# Mutating a nanobody against a Colwelliaceae DUF4440 protein

The binder covers a surface where a helix lies beside several β-strands, presenting leucines and isoleucines among polar and charged side chains. This surface belongs to the target, a DUF4440 domain-containing protein from Colwelliaceae, and the binder is a nanobody (VHH).

Target sequence: MNNAIDDNKSTPQQEILSLLIRWQEGVSAGNVDKICSLYAHDAALWGTFTTKQRITNPAIRTYFEELLTHQACSVHIIENYLRYFDNTAVCSGLYTFLLKDGDNEKSVAARFSITLHCRNGEWLIVEHHSSKC

Starting nanobody: QVQLVETGGGLVQAGGSLRLSCAASGNISSLLTMGWFRQAPGKQRELVAAIFRNGLALYADSVKGRFTISRDNTKGSVYLQMNSLKPEDTAVYYCAAFFRESLSYFKRYWGRGTQVTVSS

In silico complex, binder last:
């Protein structure tokens, strides 16, 4: 916990939830720069739409570029279970991707687990596993 | 079938407050995440806030500290308390809710929207 006195200070839970919405909205807007800024430089990702693990930020960027260039989608967190352990947090749950299919909207539900680490006062994703239901 | 019924929009001066309400019909046991989106003229619809069944909430950066989302799981209702309103908050606000349609499929439903206008 930060010890600074500030009327606008947020809690670790609030900061992590804010990160999750930035991730969700970054994916939904196709904003790869915003998405990648949420991952630590040494993060690992098992993305929903690939069998290839992406280790480090350049590989993670490539994953999202490939995903979002070829398929406009949005992602929506459905369930979450957040646990906080000092400088580490684990958020697991469900989200769904909504993919445009003509006049229809196709749902691809996935189970996720995200581990976050606080580095220099900033929470970053260090591990992200996502698998289709 | 599933319907989302919204109330609470209107005209308010900058610095004012409004409270939006939305009730979902349908099988409440299948009701999952609820939330509010907004769409200003010439802009894309954007998420404002979402709330999970466990009560944890997500807020867009632009509304954090000013808006509070809450829900009543028994009624299937979601509320958005909007304080310290700014002209930039002017938009049509849409209630949204996810329902579990099957073991691995979720469907998002929308309300018809309610206008919020914040005058300077």
């Amino acid at each position: 916990m930060n010890n600074a006195i500030d009327d606008n200070k947020s809690t670790p839970q609030q900061e992590i939830l804010s990160l999750l919405i930035r991730w969700q909205e970054g994916v939904s807007a196709g904003n790869v720069d915003k998405i990648c800024s949420l991952y630590a430089h040494d993060a690992a990702l098992w993305g929903t739409f690939t069998t290839k693990q992406r280790i480090t930020n350049p590989a993670i960027r490539t994953y999202f570029e490939e995903l979002l260039t070829h398929q406009a989608c949005s992602v929506h967190i459905i369930e979450n279970y957040l646990r906080y352990f000092d400088n580490t947090a684990v958020c697991s749950g469900l989200y769904t991707f909504l993919l445009k299919d003509g006049d229809n909207e196709k749902s691809v539900a996935a189970r996720f687990s995200i581990t976050l680490h606080c580095r220099n006062g900033e929470w970053l994703i260090v591990e992200h596993h996502s698998s289709k239901c | 079938q599933v319907q989302l019924v919204e109330t609470g929009g209107g005209l308010v001066q900058a610095g004012g407050s409004l409270r939006l309400s939305c009730a979902a019909s349908g099988n409440i046991s299948s009701l999952l995440t609820m939330g509010w989106f907004r769409q200003a003229p010439g802009k894309q619809r954007e998420l404002v806030a979402a709330i999970f069944r466990n009560g944890l909430a997500l807020y867009a950066d632009s509304v954090k500290g000013r808006f509070t989302i809450s829900r009543d799981n028994t009624k299937g209702s979601v509320y958005l308390q909007m304080n310290s309103l700014k002209p930039e908050d002017t938009a049509v606000y849409y209630c949204a809710a996810f329902f579990r349609e099957s073991l691995s499929y979720f469907k998002r439903y929308w309300g018809r929207g309610t206008q919020v206008t914040v005058s300077s």

All structures and effects come from computer models and comparisons of their interfaces, not from measurement. Numbering is sequential along each chain, with no antibody scheme. Target residues are marked as such, and all others are the binder's. Each mutant is made from and compared with the current lead, initially the starting nanobody.

## Mutant 1: T33Q

Problem: T33 in CDR1 hydrogen-bonds to the backbone of target I77 and I78. What does a longer polar side chain do?

Solution: T33Q is predicted to be neutral and is not kept. Glutamine bonds to target I77 and rests against target I78, apparently an even trade.

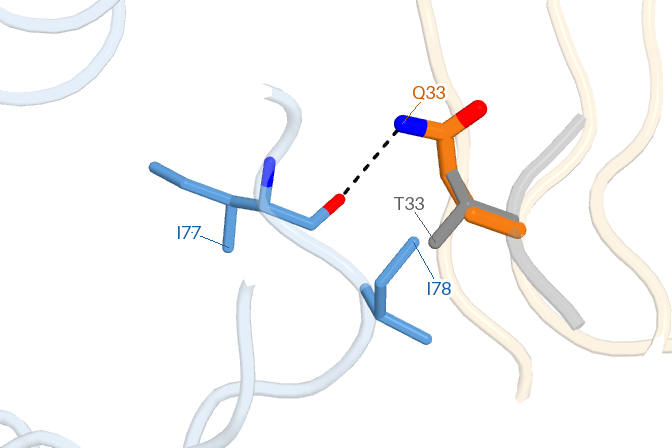
T33Q beside target I77 and I78, with the old side chain gray, the new one orange and target residues blue. Dashes in these pictures mark polar contacts in a single prediction; some don't hold up in repeat predictions, and the text doesn't count them.

## Mutant 2: N54L

Problem: N54 in CDR2 hydrogen-bonds to the backbone of target N80. How does similarly sized leucine compare?

Solution: It ranks far lower, so N54 stays. Leucine finds no stable partner, and although L56 gains contact with target L17, the salt bridge from D61 to target R22 disappears. The position probably needs a hydrogen-bonding side chain.

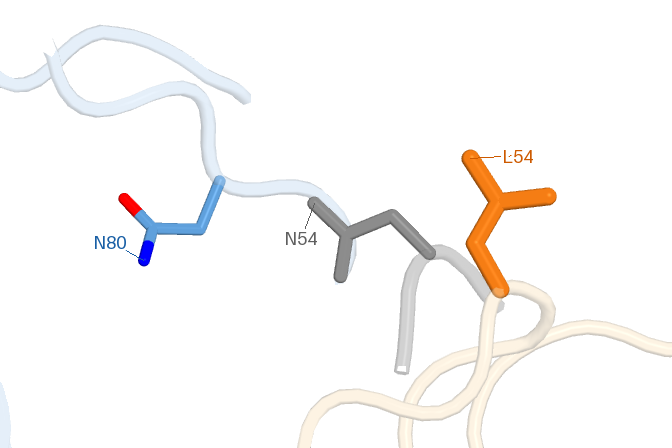
N54L beside target N80.

## Mutant 3: F98L

Problem: F98 in CDR3 lies against target H76, I78, T96 and L98. What follows when leucine replaces the ring?

Solution: A large predicted loss follows, and F98 stays. The model cannot place the nanobody reliably, so there are no new contacts to read. Leucine may be too small to span this patch.

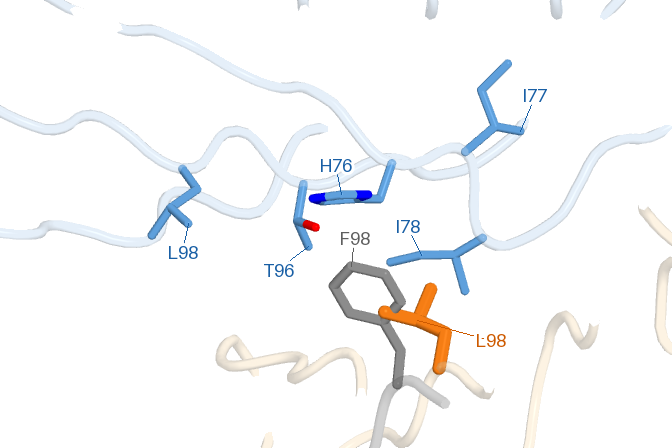
F98L with target H76, I78, T96 and L98.

## Mutant 4: F106I

Problem: F106 in CDR3 touches target I78, T96 and A109, while its backbone bonds to target S107. How does isoleucine fare?

Solution: F106I is predicted to be beneficial and becomes the current lead. Isoleucine keeps those contacts and adds target L94. S104 gains a backbone hydrogen bond with target A109, T33 leans on target I78, and L58 reaches target I77, although F98 leaves target L98 and the D61 salt bridge opens. The compact, β-branched side chain may let CDR3 settle closer to the strands.

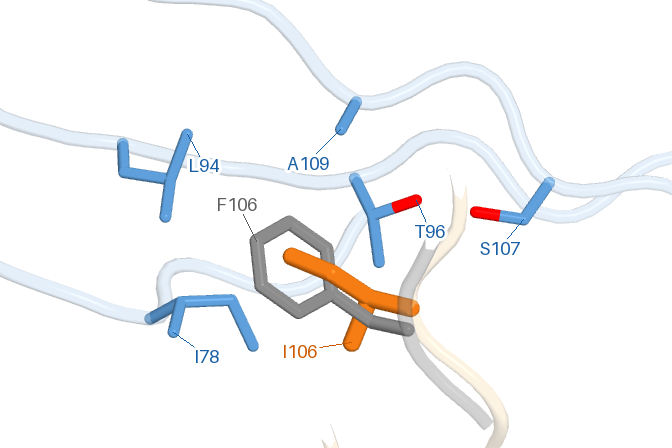
F106I with target I78, L94, T96, S107 and A109.

## Mutant 5: L56Q

Problem: L56 in CDR2 only grazes target Q13 and N80. What happens when it becomes polar glutamine?

Solution: The mutant ranks higher, and L56Q joins F106I in the current lead. Glutamine lies against target L17 and N80 and hydrogen-bonds to the latter. Target E79 gains contact with F52 but loses its salt bridge to R53, while D61 pairs with target R22 again. The amide probably suits this partly polar spot better than leucine does.

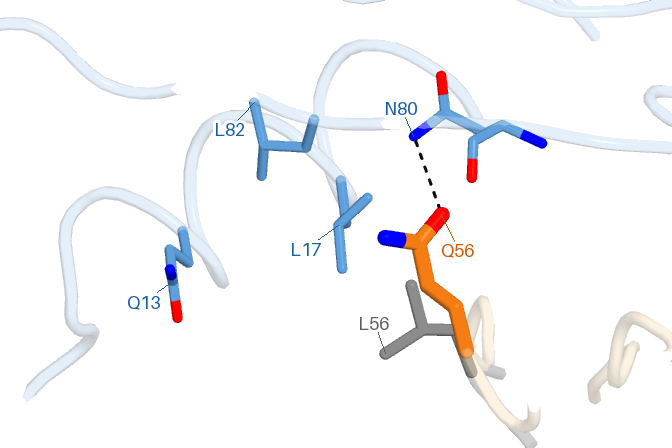
L56Q with target Q13, L17, N80 and L82.

## Mutant 6: I106P

Problem: I106 sits against target I78, L94, T96 and A109, with a backbone bond to target S107. What is the effect of proline?

Solution: By the model, this mutant is far less likely to bind, and it is dropped. No dependable binding arrangement emerges. Proline lacks a backbone NH and restricts the chain's shape, either of which could disrupt the pairing with target S107.

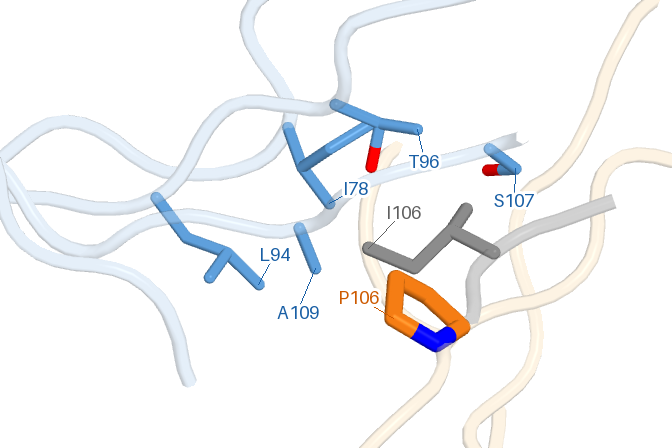
I106P with target I78, L94, T96, S107 and A109.

## Mutant 7: I106V+R108Y

Problem: I106 covers the patch around target L94. R108, also in CDR3, hydrogen-bonds to target H76, touches target L98 and forms a salt bridge with target E105. What do valine and tyrosine do together?

Solution: The pair is predicted to be strongly deleterious and is not kept. Valine retains only target T96 and the backbone bond to target S107, while tyrosine retains only target L98. S104 also loses its backbone bond. Thinner packing and lost polar contacts may both matter, but their shares cannot be separated.

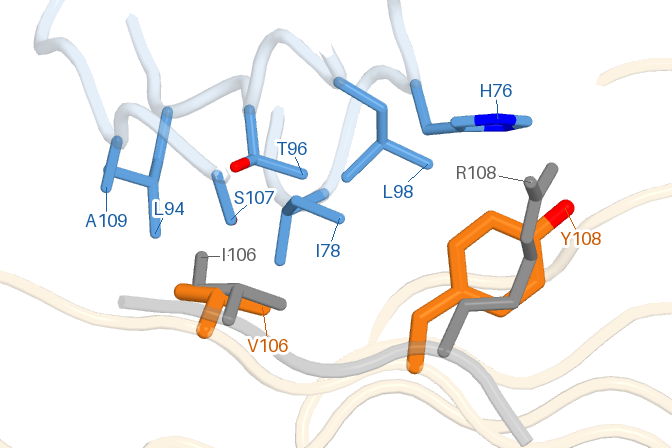
I106V+R108Y with target H76, I78, L94, T96, L98, S107 and A109.

## Mutant 8: S104Y

Problem: S104 in CDR3 pairs backbone to backbone with target A109. Does a bulky tyrosine change the picture?

Solution: The ranking is about the same, and the current lead stands. Tyrosine gives up the backbone bond but reaches target C133, which may compensate.

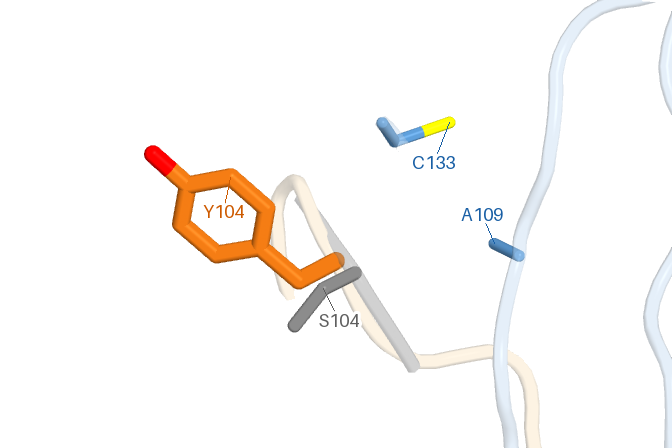
S104Y with target A109 and C133.

## Mutant 9: F98Y

Problem: F98 now contacts target H76, I78 and T96. What does adding a hydroxyl to its ring do?

Solution: F98Y ranks lower and is set aside. Tyrosine hydrogen-bonds to target H76 and still touches target I78, but leaves target T96, and R108 loses its salt bridge with target E105. Accommodating the hydroxyl may shift the ring and its neighbours at a cost the new bond does not repay.

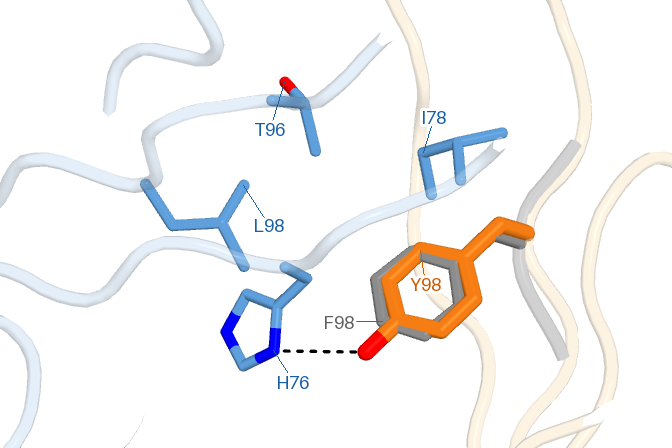
F98Y with target H76, I78, T96 and L98.

## Mutant 10: F98Y+I106L

Problem: F98 and I106 both touch target I78 and T96. How does tyrosine at 98 fare alongside leucine at 106?

Solution: The predicted loss is large, and neither mutation is kept. Tyrosine bonds to target H76 and this time holds target T96, which leucine loses. R53 gains a salt bridge as D61 loses one, S104 trades its backbone bond for target C133, and R108 leaves target L98. Since F98Y alone costs less, leucine's different branching probably adds harm, at least beside tyrosine.

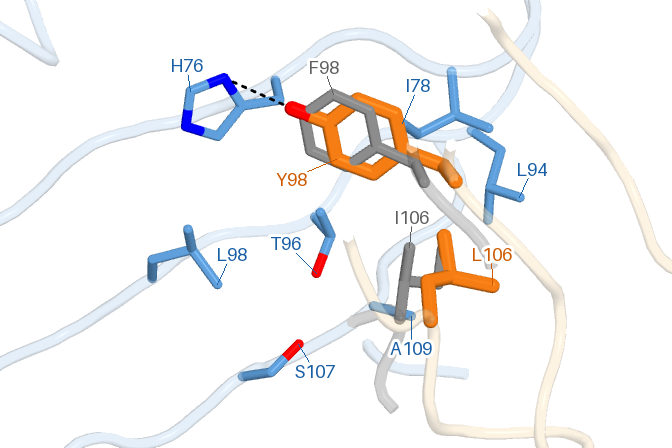
F98Y+I106L with target H76, I78, L94, T96, L98, S107 and A109.

## Mutant 11: S104G

Problem: S104 bonds to the backbone of target A109. What if glycine removes its side chain?

Solution: No real change is predicted, and serine stays. The backbone bond survives, though L47 in the framework slips off target I21. Together with S104Y, this suggests that the side chain at 104 matters little.

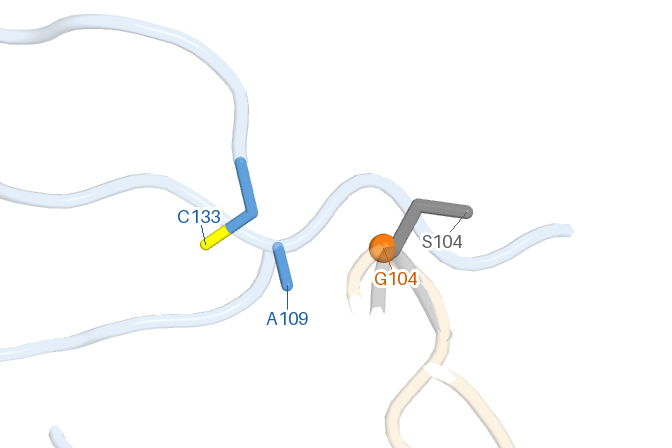
S104G with target A109 and C133.

## Mutant 12: F52W

Problem: F52 in CDR2 lies along target I77, I78, E79 and N80. How does a larger ring compare?

Solution: F52W is predicted to be deleterious and is dropped. Tryptophan reaches target L17 and bonds to the backbone of target I77, but leaves target E79. Although L47 gains target E25, the Q56 hydrogen bond, the D61 salt bridge and the L58 contact with target I77 all go. The added bulk may displace its neighbours.

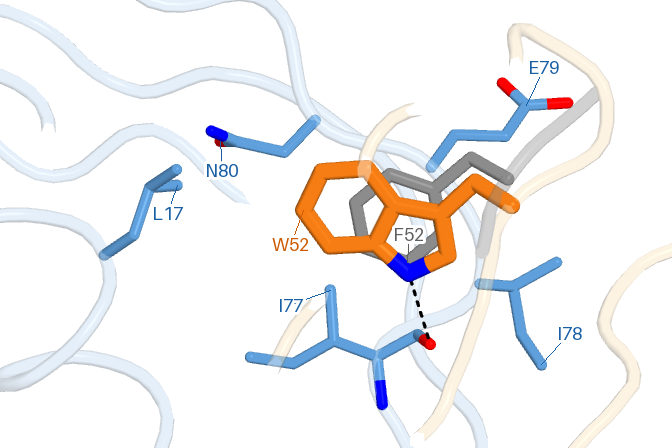
F52W with target L17, I77, I78, E79 and N80.

## Mutant 13: L58M

Problem: L58 in CDR2 spans target L17 and I21 on the helix and target I77 on a strand. What does flexible methionine do?

Solution: It ranks level with the current lead, which keeps leucine. Methionine touches the same residues, so either greasy chain seems to serve.

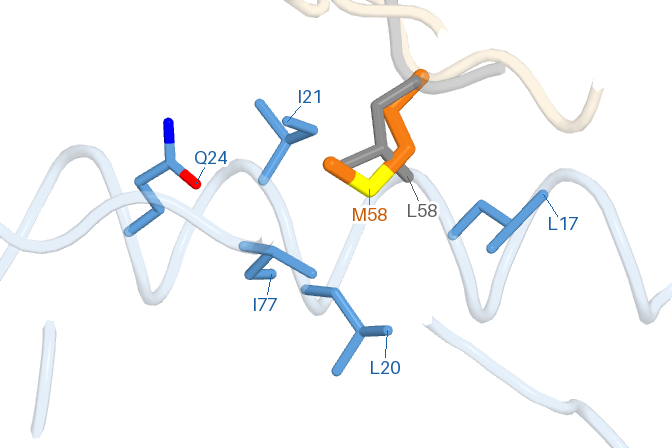
L58M with target L17, I21 and I77.

## Mutant 14: T33M+L58Y

Problem: T33 touches target I78 and bonds to its backbone, while L58 meets target L17, I21 and I77. What comes of methionine at 33 with tyrosine at 58?

Solution: The model makes this mutant less likely to bind, and it is not kept. Methionine touches target I78 without the hydrogen bond, and tyrosine holds only target I21. The Q56 hydrogen bond and the D61 and R108 salt bridges also vanish. Lost polarity at 33, an awkward ring at 58, or both could be responsible.

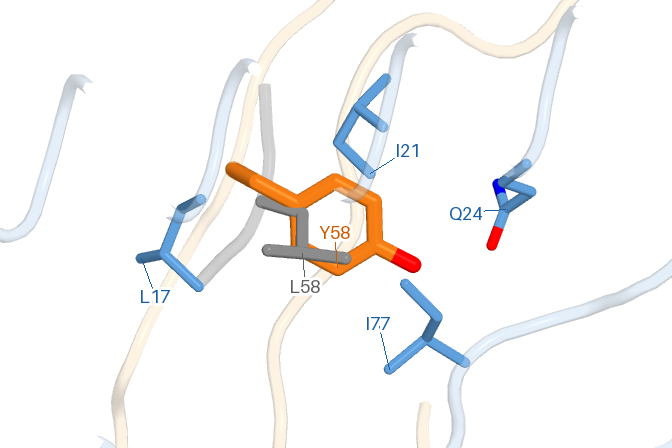
L58Y with target L17, I21, Q24 and I77.

## Mutant 15: T33Q+F52L

Problem: T33 bonds to the backbone of target I78, and F52 covers target I77 through N80. What happens when the first grows to glutamine and the second shrinks to leucine?

Solution: The pair brings a predicted gain, and both mutations enter the current lead. Glutamine bonds to the backbone of target I77 while touching target I78, and leucine keeps all of phenylalanine's partners. Such similar contacts do not explain the gain, though leucine may leave glutamine more room. T33Q alone is neutral in the starting design and F52L is never tried alone, so neither can take sole credit.

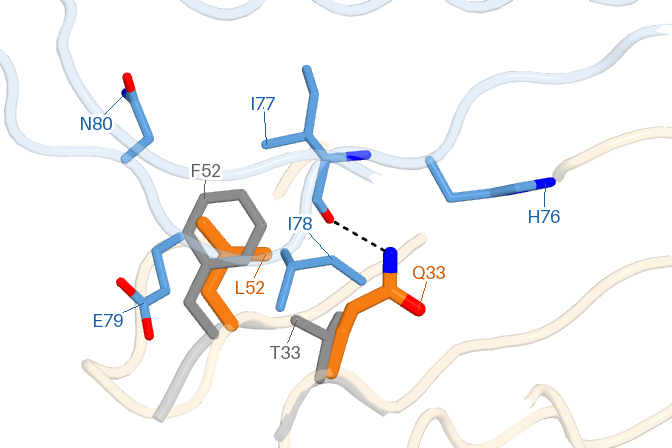
T33Q+F52L with target H76, I77, I78, E79 and N80.

## Mutant 16: F98L

Problem: F98 still rests on target H76, I78 and T96. How does leucine fare now that the surrounding loops have changed?

Solution: It ranks lower, and F98 stays. Leucine reaches only target H76. Packing is also lost between Q33 and target I78, framework F37 and target H76, and L52 and target N80. The ring therefore seems to support contacts well beyond its own.

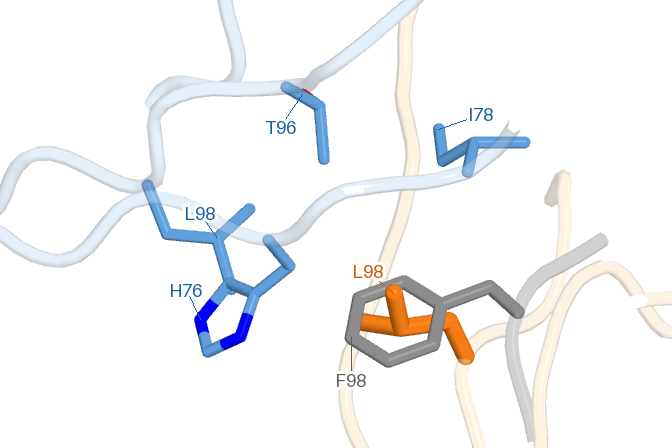
F98L with target H76, I78, T96 and L98.

## The final design

The best design is mutant 15, carrying T33Q+F52L+L56Q+F106I. It ranks far higher than the start, and its interface is predicted with confidence.

Final nanobody: QVQLVETGGGLVQAGGSLRLSCAASGNISSLLQMGWFRQAPGKQRELVAAILRNGQALYADSVKGRFTISRDNTKGSVYLQMNSLKPEDTAVYYCAAFFRESLSYIKRYWGRGTQVTVSS

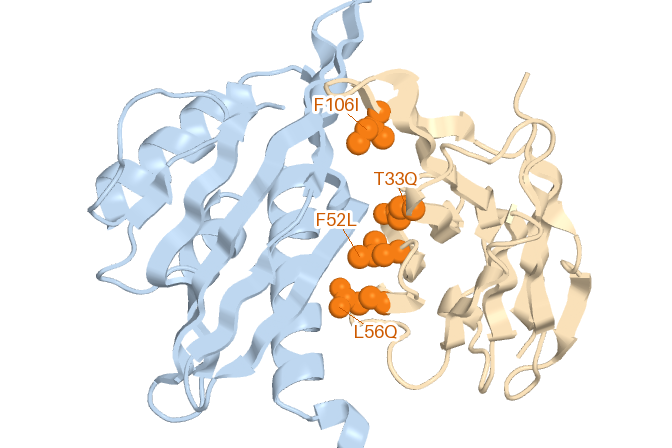
The final complex, with the target pale blue, the binder pale orange and side chains that differ from the start as orange spheres.

## What this target wants

The predictions favor hydrophobic cover centred on target I78. In CDR3, that means phenylalanine at 98, spanning target H76, I78 and T96, and isoleucine at 106, reaching target L94 while its backbone bonds to target S107. In CDR2, they favor leucine at 52 when paired with glutamine at 33, and leucine or methionine at 58 against target L17, I21 and I77.

Around this core, the favored side chains are polar. Q33 and N54 bond to the target's strand backbone, Q56 to target N80, and R108 to target H76. Framework D61 and K64 meet target R22 and S18, though neither is tested by mutation. Position 104 tolerates both glycine and tyrosine.

The predictions argue against leucine at 54, leucine or tyrosine at 98, proline at 106 and tryptophan at 52. I106V+R108Y, F98Y+I106L and T33M+L58Y are disfavored as pairs. A new hydrogen bond is no guarantee of a predicted gain when neighbouring contacts are lost with it.